# Reading an antibody interface on a DUF2564 domain protein, one substitution at a time

## The target and its site

The target is a DUF2564 domain-containing protein; the sequence shown may be only one domain of it.

Target sequence: MTTRYDSSLQSQNSVSQAQNAVEKLHNAVSSALSHPTGQMIEQAHNRLAHTEQAVRQAGLAENRQAVELAEEMLAEEKSRLASLTSEEGKSNS

The binder is an antibody Fv, made of a heavy-chain variable domain (VH) and a light-chain variable domain (VL). Its CDRs are the loops that usually meet a target. Binder residues are numbered sequentially along each chain, so they may not match standard antibody numbering.

Starting binder, VH and VL: VH: QVQLVQSGAEVKKPGASVKVSCKASGYTFTNHPITWVRQAPGQGLEWMGWIKPKEGKANYAQRLQGRVTMTTDTSTSTAYMELRSLRSDDTAVYYCARLVVSRGDFYNVLLDPWGQGTLVTVSS VL: DIQMTQSPSSLSASVGDRVTITCRASQSISKYLNWYQQKPGKAPKLLISAASRLQSGVPSRFSGSGSGTDFTLTISSLQPDDFATYYCQQSYDDPLTFGQGTKLEIK

In silico complex, binder last:
């Protein structure tokens, strides 16, 4: 039996999901920076991919202030995680 | 060009201490841990620990806990490893190496580049 | 700690031979294995990262494979410059442990 849901309620829930995802991402990124091993880096990037999807989903919500904050926090965590990547690996092909 | 340049060879007596330096250039020093690895004559590579320059926080190999201290000076982009209470079996070449996450479709943690090595000889 | 065991500890081979060196981890390390080459009196040099990714400037006769616990470094046609000691290293979890090394000598 399939239940039907209000699409505006799903939009409210998507903002909450994005905020929760960003919090979990911050923790994962902080752990990876503290213990930069393959395991921790992989976990942080998996969390990043999930959070990117959750924030994209929330981008349609009417609470623009909350959406913009989530987007800003996501961008900061992305930058923090990228700091461990070598700068000189750029290809010239 | 990314480089790690280490201090020169040292001769020490048992019970003394040694402090090896590792000067980094060509990258953002505070972004990358510095790893220390040693190699006794004719032997393999032994991980000693690493230090995160920004926080100054280090993790040490259990065998060396209590005898090793790793520090950094971010103003000179230099990492240091001090080994105390030296014994003859501490005779080795000591290397520093930069820990990086390589770019690509998947993530990998690796040591690149390495310093040239510092021979520490402990003899009576 | 994750122990890394290389096999063989040493081998002799001729120029042109196909050489295979193996590395086994004491637990799964996914693809987080690196291979280094070291010549006498020199620092180790990274050859392969993440089990199979060849580093820039490394000849294509070098290749790596494996995932989980069993990994292989292959040199398809041995050259004089390839006589060295080879180390695997896991980067899955700290401490970042090395195999004991495989010394490759000229026959």
């Amino acid at each position: 039996m399939t239940t039907r849901y209000d699409s505006s309620l799903q939009s409210q829930n998507s903002v909450s999901q994005a905020q929760n995802a960003v919090e979990k991402l911050h923790n994962a990124v902080s752990s990876a920076l503290s213990h930069p091993t393959g395991q921790m880096i992989e976990q942080a990037h998996n969390r990043l991919a999930h959070t990117e999807q959750a924030v994209r989903q929330a981008g349609l919500a009417e609470n623009r202030q909350a959406v913009e904050l989530a987007e800003e926090m996501l961008a900061e965590e992305k930058s923090r995680l990228a700091s461990l990547t070598s700068e000189e690996g750029k290809s010239n092909s | 060009q990314v480089q790690l340049v280490q201090s020169g060879a040292e001769v020490k007596k048992p019970g003394a201490s040694v402090k090896v330096s590792c000067k980094a250039s060509g990258y953002t020093f505070t972004n990358h841990p510095i790893t220390w690895v040693r190699q006794a004559p004719g032997q393999g590579l032994e991980w000693m620990g690493w230090i995160k320059p920004k926080e100054g926080k280090a993790n040490y190999a259990q065998r060396l806990q209590g005898r090793v201290t790793m520090t950094t000076d971010t103003s000179t982009s230099t990492a240091y490893m001090e080994l105390r209470s030296l014994r003859s079996d501490d005779t080795a070449v000591y290397y520093c190496a930069r820990l990086v996450v390589s770019r690509g479709d998947f993530y990998n943690v690796l040591l690149d580049p390495w310093g040239q090595g510092t021979l520490v000889t402990v003899s009576s | 700690d994750i122990q890394m065991t290389q096999s063989p500890s040493s081998l002799s081979a001729s120029v042109g031979d196909r050489v295979t060196i193996t590395c086994r981890a004491s637990q799964s390390i996914s693809k987080y294995l690196n291979w280094y080459q070291q010549k006498p009196g020199k620092a180790p040099k990274l050859l392969i990262s993440a089990a199979s990714r060849l580093q820039s400037g490394v000849p294509s006769r070098f290749s790596g494979s494996g995932s989980g616990t069993d990994f292989t470094l292959t040199i398809s046609s041995l050259q004089p410059d390839d006589f060295a000691t080879y180390y695997c290293q896991q980067s899955y979890d700290d401490p970042l442990t090395f195999g004991q090394g495989t010394k490759l000598e000229i026959k």

The site combines helix and loop. Helical residues include L33, S34, G38, Q39, I41, E42, H45 and L84; loop residues include H35, P36, T37, T85, S86, E88 and S93. It therefore offers greasy patches (I41, L84, P36), histidines (H35, H45) and acids (E42, E88).

In the starting model, VH covers L33, H35, P36, I41, H45 and L84, while VL runs along H35 to Q39 and reaches E42. Structures and binding effects alike are computed: treat them as reasonable guesses, not measurements.

Each step below changes the incumbent, the best design so far, and is compared with it.

## Step 1: VH W50H

W50 in CDR-H2 lays a large aromatic side chain against target H35 and P36. The substitution puts a smaller, more polar histidine there.

The modelled interface improves, and H50 joins the incumbent. H50 still packs against target P36, and its side chain now hydrogen-bonds to the backbone of S34. A likely reason is that histidine keeps some ring contact while adding a polar interaction that tryptophan was not making.

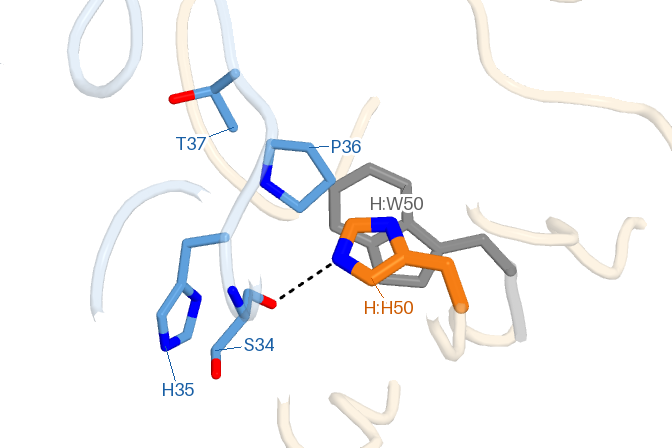
Close-up of VH W50H with target S34, H35, P36 and T37; the old side chain is gray, the new one orange and the target's residues blue. Here and below, any dashes link polar atoms that lie close in one sampled model; the text goes by what most predictions agree on, which may be fewer bonds.

## Step 2: VL Y92F

Y92 in CDR-L3 packs on target Q39, and its backbone hydrogen-bonds with T37 and Q39. Phenylalanine keeps the ring but drops the hydroxyl.

Predicted affinity is essentially unchanged, so the incumbent stays. F92 keeps all of those contacts. This suggests that the ring and backbone matter here more than the hydroxyl, which had no clear partner on the target.

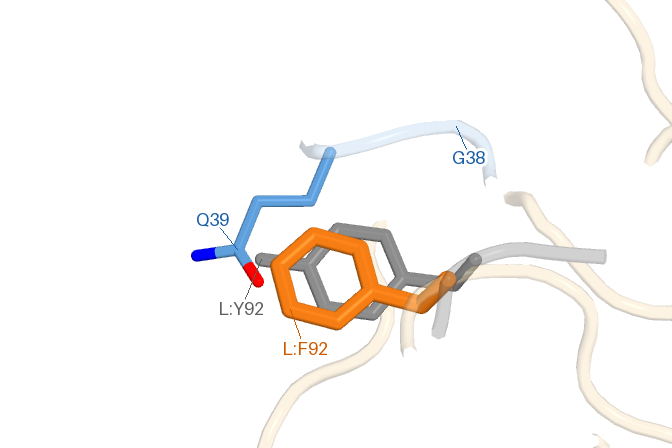
Close-up of VL Y92F with target G38 and Q39.

## Step 3: VH V101Y

V101 in CDR-H3 is a small greasy residue packed on target I41 and L84, with backbone hydrogen bonds to L84. Tyrosine is much larger and adds a hydroxyl.

This substitution is predicted to impair binding severely, and it is dropped. Yet Y101 gains contacts: it packs on T85 as well, and its side chain hydrogen-bonds to H45 and to the backbone of L81. Meanwhile, H50 and P33 in VH lose their packing on P36. The added bulk may disturb these neighbours, though the contacts alone do not explain so large a drop.

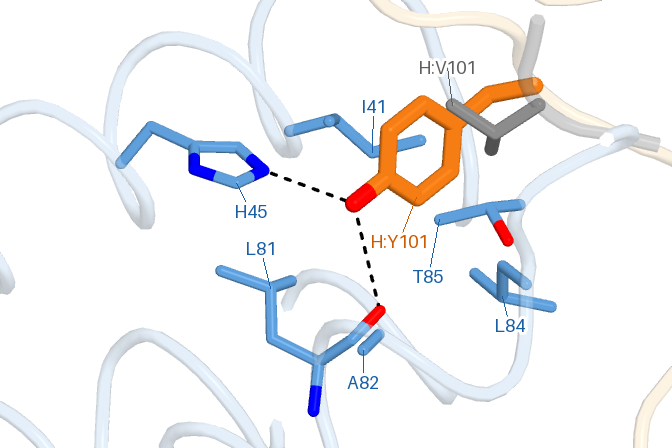
Close-up of VH V101Y with target I41, H45, L81, A82, L84 and T85.

## Step 4: VH Y27E and VL Y92D

Two substitutions arrive together. Y27 in CDR-H1 only grazes target E87, and glutamate replaces it. Y92, whose ring packs on Q39, becomes aspartate, which is smaller and charged.

The pair is expected to be a weaker binder than the incumbent, which remains in place. E27 has no lasting contact with the target. D92 keeps the backbone hydrogen bonds and adds a side-chain one to Q39. Losing an aromatic ring at 92 may cost packing, but the two changes were not separated, so neither can be blamed on its own.

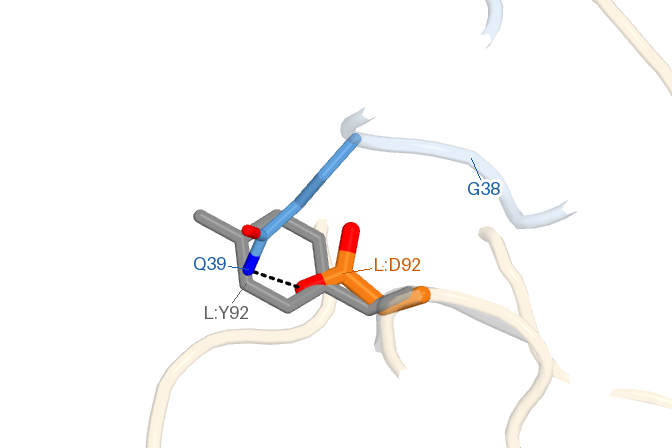
Close-up of VL Y92D with target G38 and Q39.

## Step 5: VH N31Q

N31 in CDR-H1 rests against target S83. Glutamine has the same amide group on a longer side chain.

The modelled interface deteriorates, and N31 is kept. Q31 now packs on E87, the binder shifts on the target, and P33 in VH loses its contacts with P36 and L84. The extra length may be what unsettles this edge of the interface.

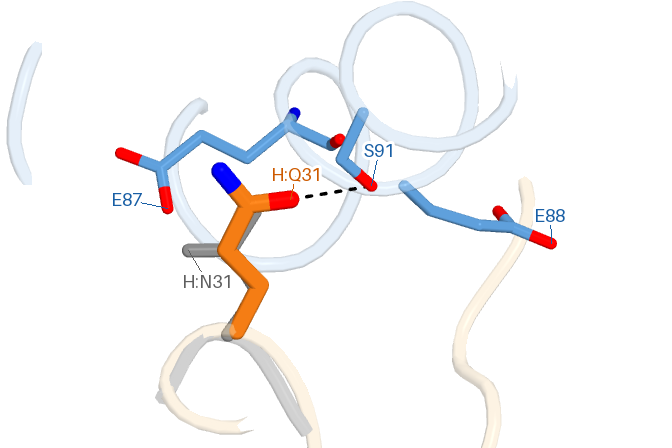
Close-up of VH N31Q with target E87, E88 and S91, the old binder laid onto the new pose.

## Step 6: VL D94E

D94 in CDR-L3 hydrogen-bonds to target H35 and packs on T37. Glutamate carries the same negative charge on a longer side chain.

Predicted affinity rises, and E94 joins H50 in the incumbent. E94 keeps the hydrogen bond to H35 and the packing on T37, and now packs on H35 too. The longer side chain probably covers the histidine better without giving up the acid. Some VH contacts, including those of P33 with P36 and L84, are lost in exchange.

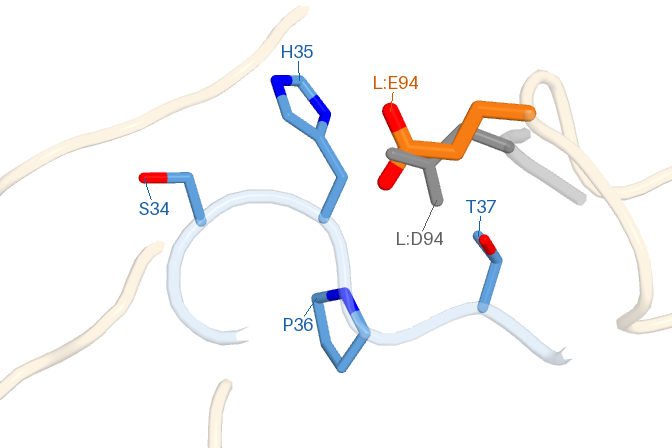
Close-up of VL D94E with target S34, H35, P36 and T37.

## Step 7: VH Y107W

Y107 in CDR-H3 packs on target I41, H45 and T85, and its side chain hydrogen-bonds to H45. Tryptophan is also aromatic, but bulkier.

This version is expected to be a weaker binder, so Y107 stays. W107 still packs on I41 and H45 but loses T85 and the hydrogen bond. The binder shifts, and K52 in VH gives up its hydrogen bond to the backbone of L33. A new salt bridge from R98 in VH to E88 does not make up the difference. Tryptophan's size is a plausible cause.

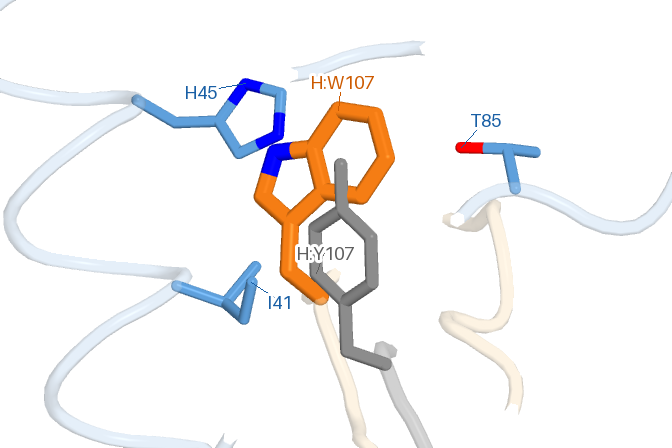
Close-up of VH Y107W with target I41, H45 and T85.

## Step 8: VH Y27Q and VL S91R

Y27 has no lasting contact with the target in this incumbent; glutamine replaces it. S91 in CDR-L3 shares backbone hydrogen bonds with target G38, and its small side chain gives way to a long, positively charged arginine.

Together they are predicted to impair binding badly, and neither is carried forward. Q27 still touches nothing lasting, and R91 keeps the backbone link to G38. The binder shifts, however, and Y107 loses I41 and H45. Arginine's bulk may be responsible, but the paired design cannot prove it.

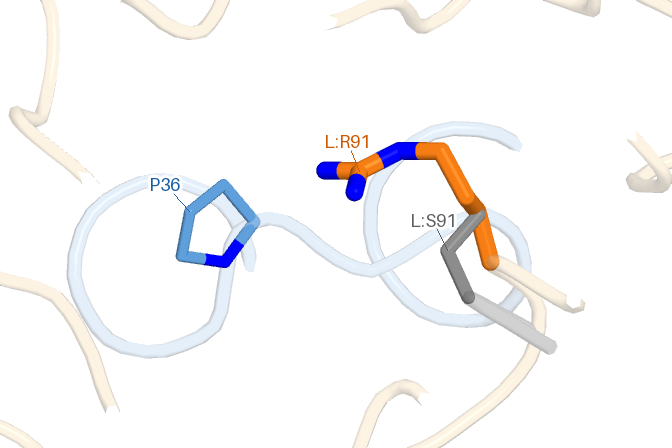
Close-up of VL S91R with target P36.

## Step 9: VH H32Y and VL L96N

Neither original residue has a lasting contact with the target. H32, in CDR-H1, becomes the larger tyrosine; L96, in CDR-L3, becomes the polar asparagine.

The modelled interface deteriorates sharply, and the incumbent stands. Y32 in VH actually gains packing on S86 and E88 and a side-chain hydrogen bond to the backbone of E88, while N96 only brushes T37. In VL, Y32 loses E42 and Y92 loses G38. Replacing greasy L96 with a polar residue might disturb the loop, but the pair leaves the cause open.

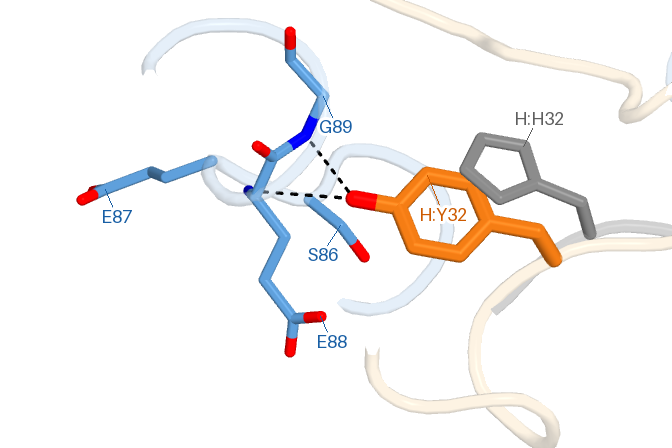
Close-up of VH H32Y with target S86, E87, E88 and G89.

## Step 10: VH Y107F

Y107 again packs on target I41, H45 and T85 and hydrogen-bonds to H45. Phenylalanine removes only the hydroxyl.

Predicted binding holds level, with no reason to replace the incumbent. F107 keeps I41 and H45 but loses T85 and the hydrogen bond. W107 lost the same contacts and fared worse, so those losses are unlikely to be its whole problem. A ring of tyrosine's size seems to be what counts.

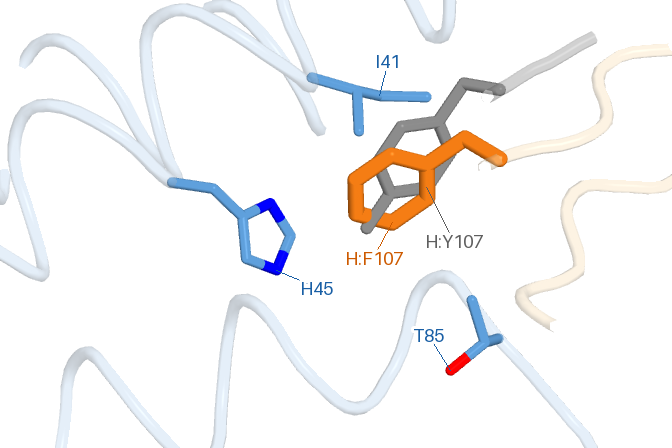
Close-up of VH Y107F with target I41, H45 and T85.

## Step 11: VL S91G

S91 meets target G38 through its backbone. Glycine removes the small side chain altogether.

This substitution is expected to make a much weaker binder, and S91 is retained. G91 keeps the backbone hydrogen bonds, yet nearby contacts disappear: VH N59 with H35, VL Y32 with E42, and VL Y92 with G38. Glycine's greater flexibility may loosen the loop, though the direct contact gives no explanation.

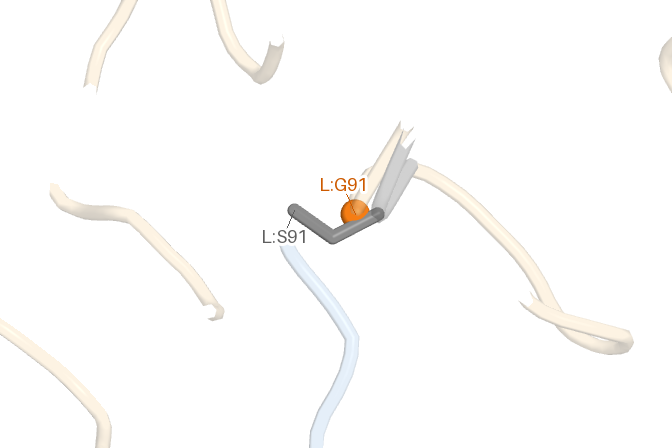
Close-up of VL S91G, the old binder laid onto the new pose, with no target residue close enough to be drawn.

## Step 12: VH P33R and VH Y107R

P33 in CDR-H1 lightly touches target P36, while Y107 packs on I41, H45 and T85. Both become arginine, long and positively charged.

The double substitution is predicted to impair binding severely, and it is discarded. The modelled binder now sits differently on the target: R33 forms a salt bridge with E72, and R107 has only slight contact with Q12 and L69. Swapping an aromatic ring for a charge beside I41 is a poor match, but the separate effects remain unknown.

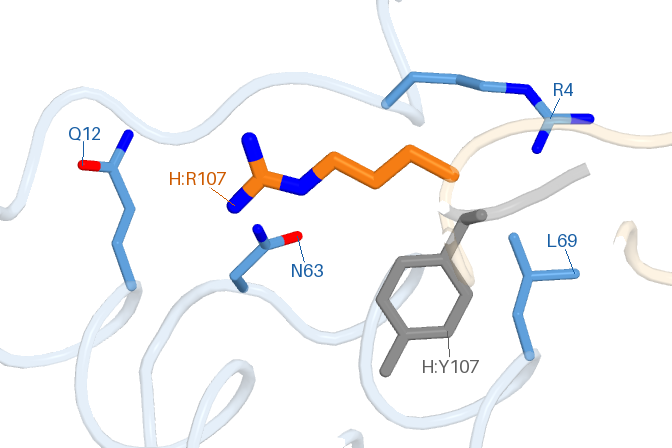
Close-up of VH Y107R with target R4, Q12, N63 and L69, the old binder laid onto the new pose.

## Step 13: VH K52F and VH L99Y

K52 in CDR-H2 packs on target L33 and S34, and its side chain hydrogen-bonds to the backbone of L33. L99 in CDR-H3 packs on P36. Both positions become aromatic.

The modelled interface improves, and both substitutions enter the incumbent. F52 packs on S34 and P36; Y99 packs on P36 and adds a side-chain hydrogen bond to its backbone. Aromatic rings often pack well on proline, which may explain the gain. Credit belongs to the pair, since neither was tried alone.

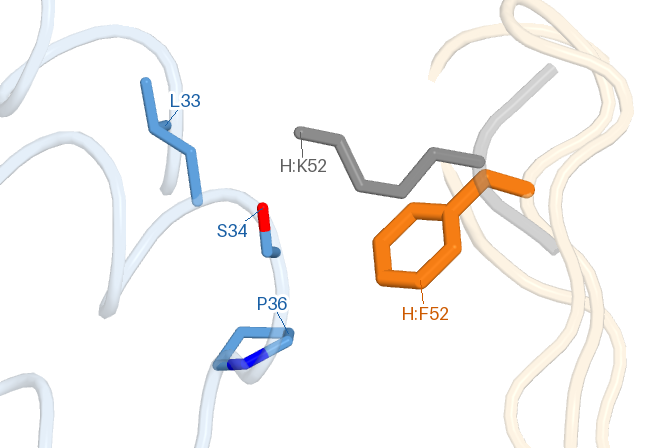
Close-up of VH K52F with target L33, S34 and P36.

## Step 14: VH N31Y

N31 now makes only slight contact with target S86. Tyrosine brings a large aromatic side chain.

Predicted affinity barely moves, and the incumbent keeps N31. Y31 packs on E88, and elsewhere VL Y32 gains a hydrogen bond to E42. The added contacts bring no clear benefit, perhaps because this position lies at the edge of the interface.

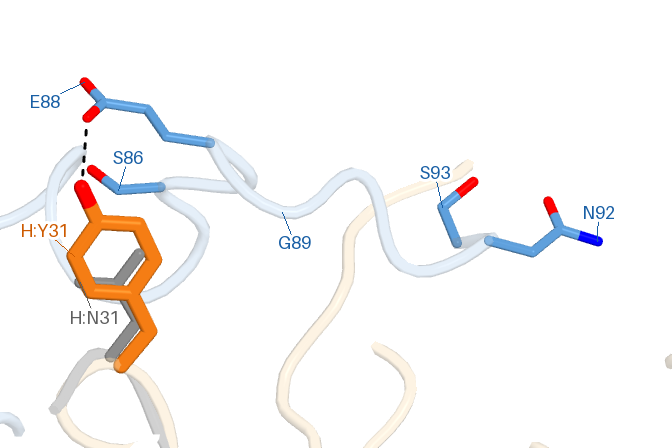
Close-up of VH N31Y with target S86, E88, G89, N92 and S93.

## Step 15: VH N59Y

N59 in CDR-H2 uses its side chain to hydrogen-bond to target H35 and to the backbone of S34. Tyrosine is larger and aromatic.

The variant is expected to be a weaker binder, so N59 remains. Y59 packs on H35 but makes neither hydrogen bond, and the binder shifts. The compact amide probably suits this polar spot better than a big ring.

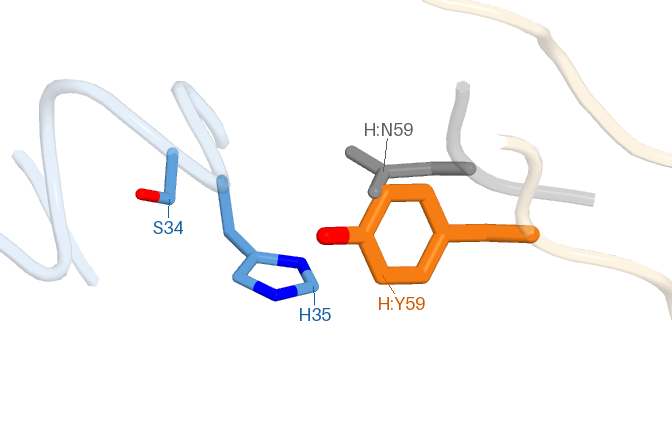
Close-up of VH N59Y with target S34 and H35.

## Step 16: VL E94T

E94 hydrogen-bonds to target H35 and packs on H35 and T37. Threonine is shorter and uncharged.

Predicted affinity falls steeply, and E94 stays. The modelled binder moves to a different placement, where the backbone of T94 hydrogen-bonds to R64. Losing the acid that engages H35 is a likely contributor.

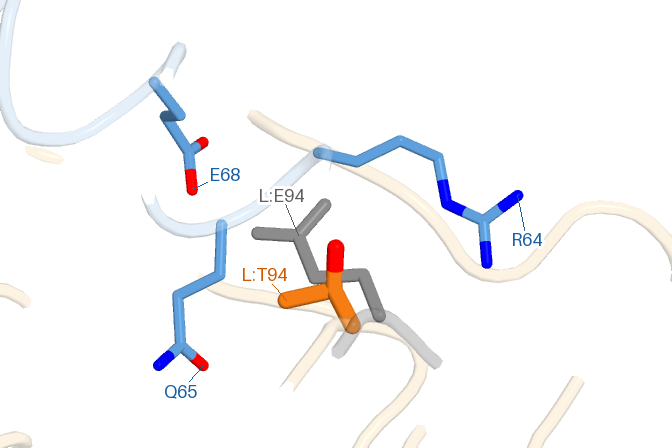
Close-up of VL E94T with target R64, Q65 and E68, the old binder laid onto the new pose.

## Step 17: VL E94N

The same glutamate, with the same contacts to H35 and T37, now becomes asparagine: polar, but shorter and uncharged.

Binding is again predicted to suffer greatly, and the incumbent is unchanged. N94 packs on Q65 and hydrogen-bonds to E68 in another altered placement. Polarity alone does not seem to replace the acid.

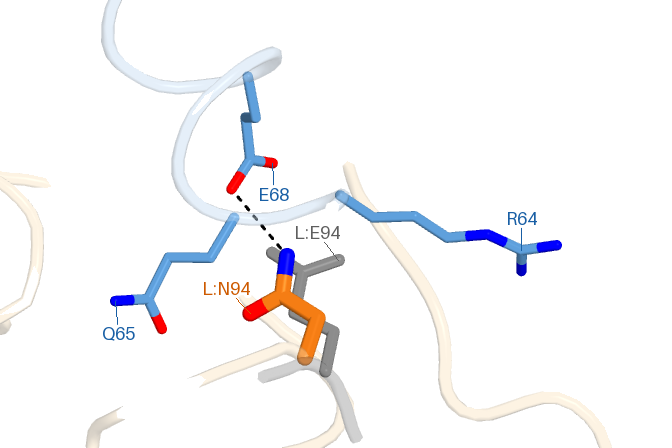
Close-up of VL E94N with target R64, Q65 and E68, the old binder laid onto the new pose.

## Step 18: VL Y92F

Y92 now packs on target G38 and Q39, with backbone hydrogen bonds to T37, G38 and Q39. Phenylalanine again removes the hydroxyl, this time beside E94, F52 and Y99.

The modelled interface performs about as well as before, so Y92 is kept. F92 preserves every one of those contacts, which again suggests that the hydroxyl contributes little.

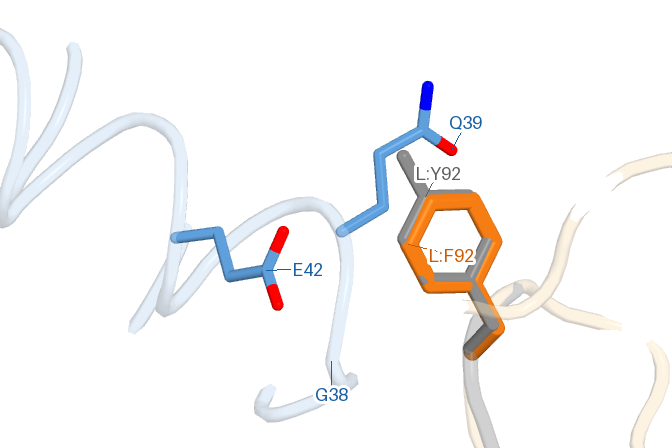
Close-up of VL Y92F with target G38, Q39 and E42.

## The best design

The overall best is the incumbent from step 13, carrying VH W50H, K52F and L99Y with VL D94E. It is predicted to bind far more strongly than the starting design, and its modelled interface is confident. Whether it binds in reality is unknown.

Final binder, VH and VL: VH: QVQLVQSGAEVKKPGASVKVSCKASGYTFTNHPITWVRQAPGQGLEWMGHIFPKEGKANYAQRLQGRVTMTTDTSTSTAYMELRSLRSDDTAVYYCARYVVSRGDFYNVLLDPWGQGTLVTVSS VL: DIQMTQSPSSLSASVGDRVTITCRASQSISKYLNWYQQKPGKAPKLLISAASRLQSGVPSRFSGSGSGTDFTLTISSLQPDDFATYYCQQSYDEPLTFGQGTKLEIK

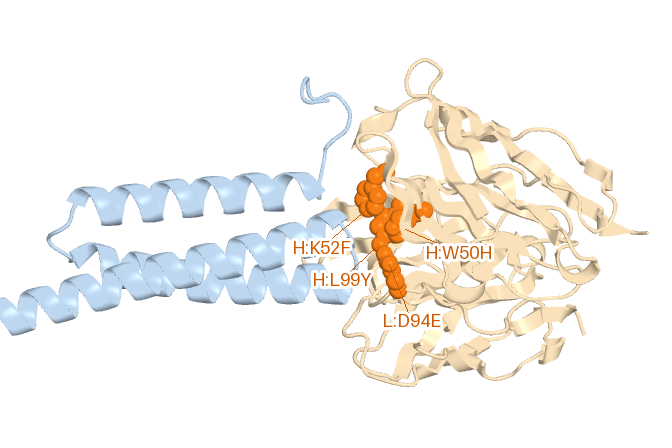
The whole final complex, with the target pale blue, the binder pale orange, and the side chains that differ from the start shown as orange spheres.

## What this target wants from a binder

The predictions favor an acid at VL 94, facing target H35. Glutamate does better than aspartate, while uncharged threonine and asparagine both lose the original placement.

Around S34 and P36, they favor histidine over tryptophan at VH 50, and aromatics at VH 52 and 99, though those two are supported only as a pair. At VH 59, asparagine's hydrogen bonds to S34 and H35 look more useful than a tyrosine ring.

Against I41 and H45, VH 107 wants a tyrosine or phenylalanine. Tryptophan is less favorable, and arginine fails in company with P33R. Nearby, VH 101 is best left as a small valine.

Along G38 and Q39, VL 92 accepts tyrosine or phenylalanine; aspartate is doubtful, having been tested only alongside another change. VL 91 favors serine: glycine is clearly unfavorable, and arginine looks poor, though it too was tested in a pair. At the edge, VH 31 tolerates tyrosine but not glutamine.

The broader caution is that new contacts do not guarantee a better prediction. V101Y gains several and still falls far behind, so a substitution should be judged by what it does to its neighbours as well as by what it touches.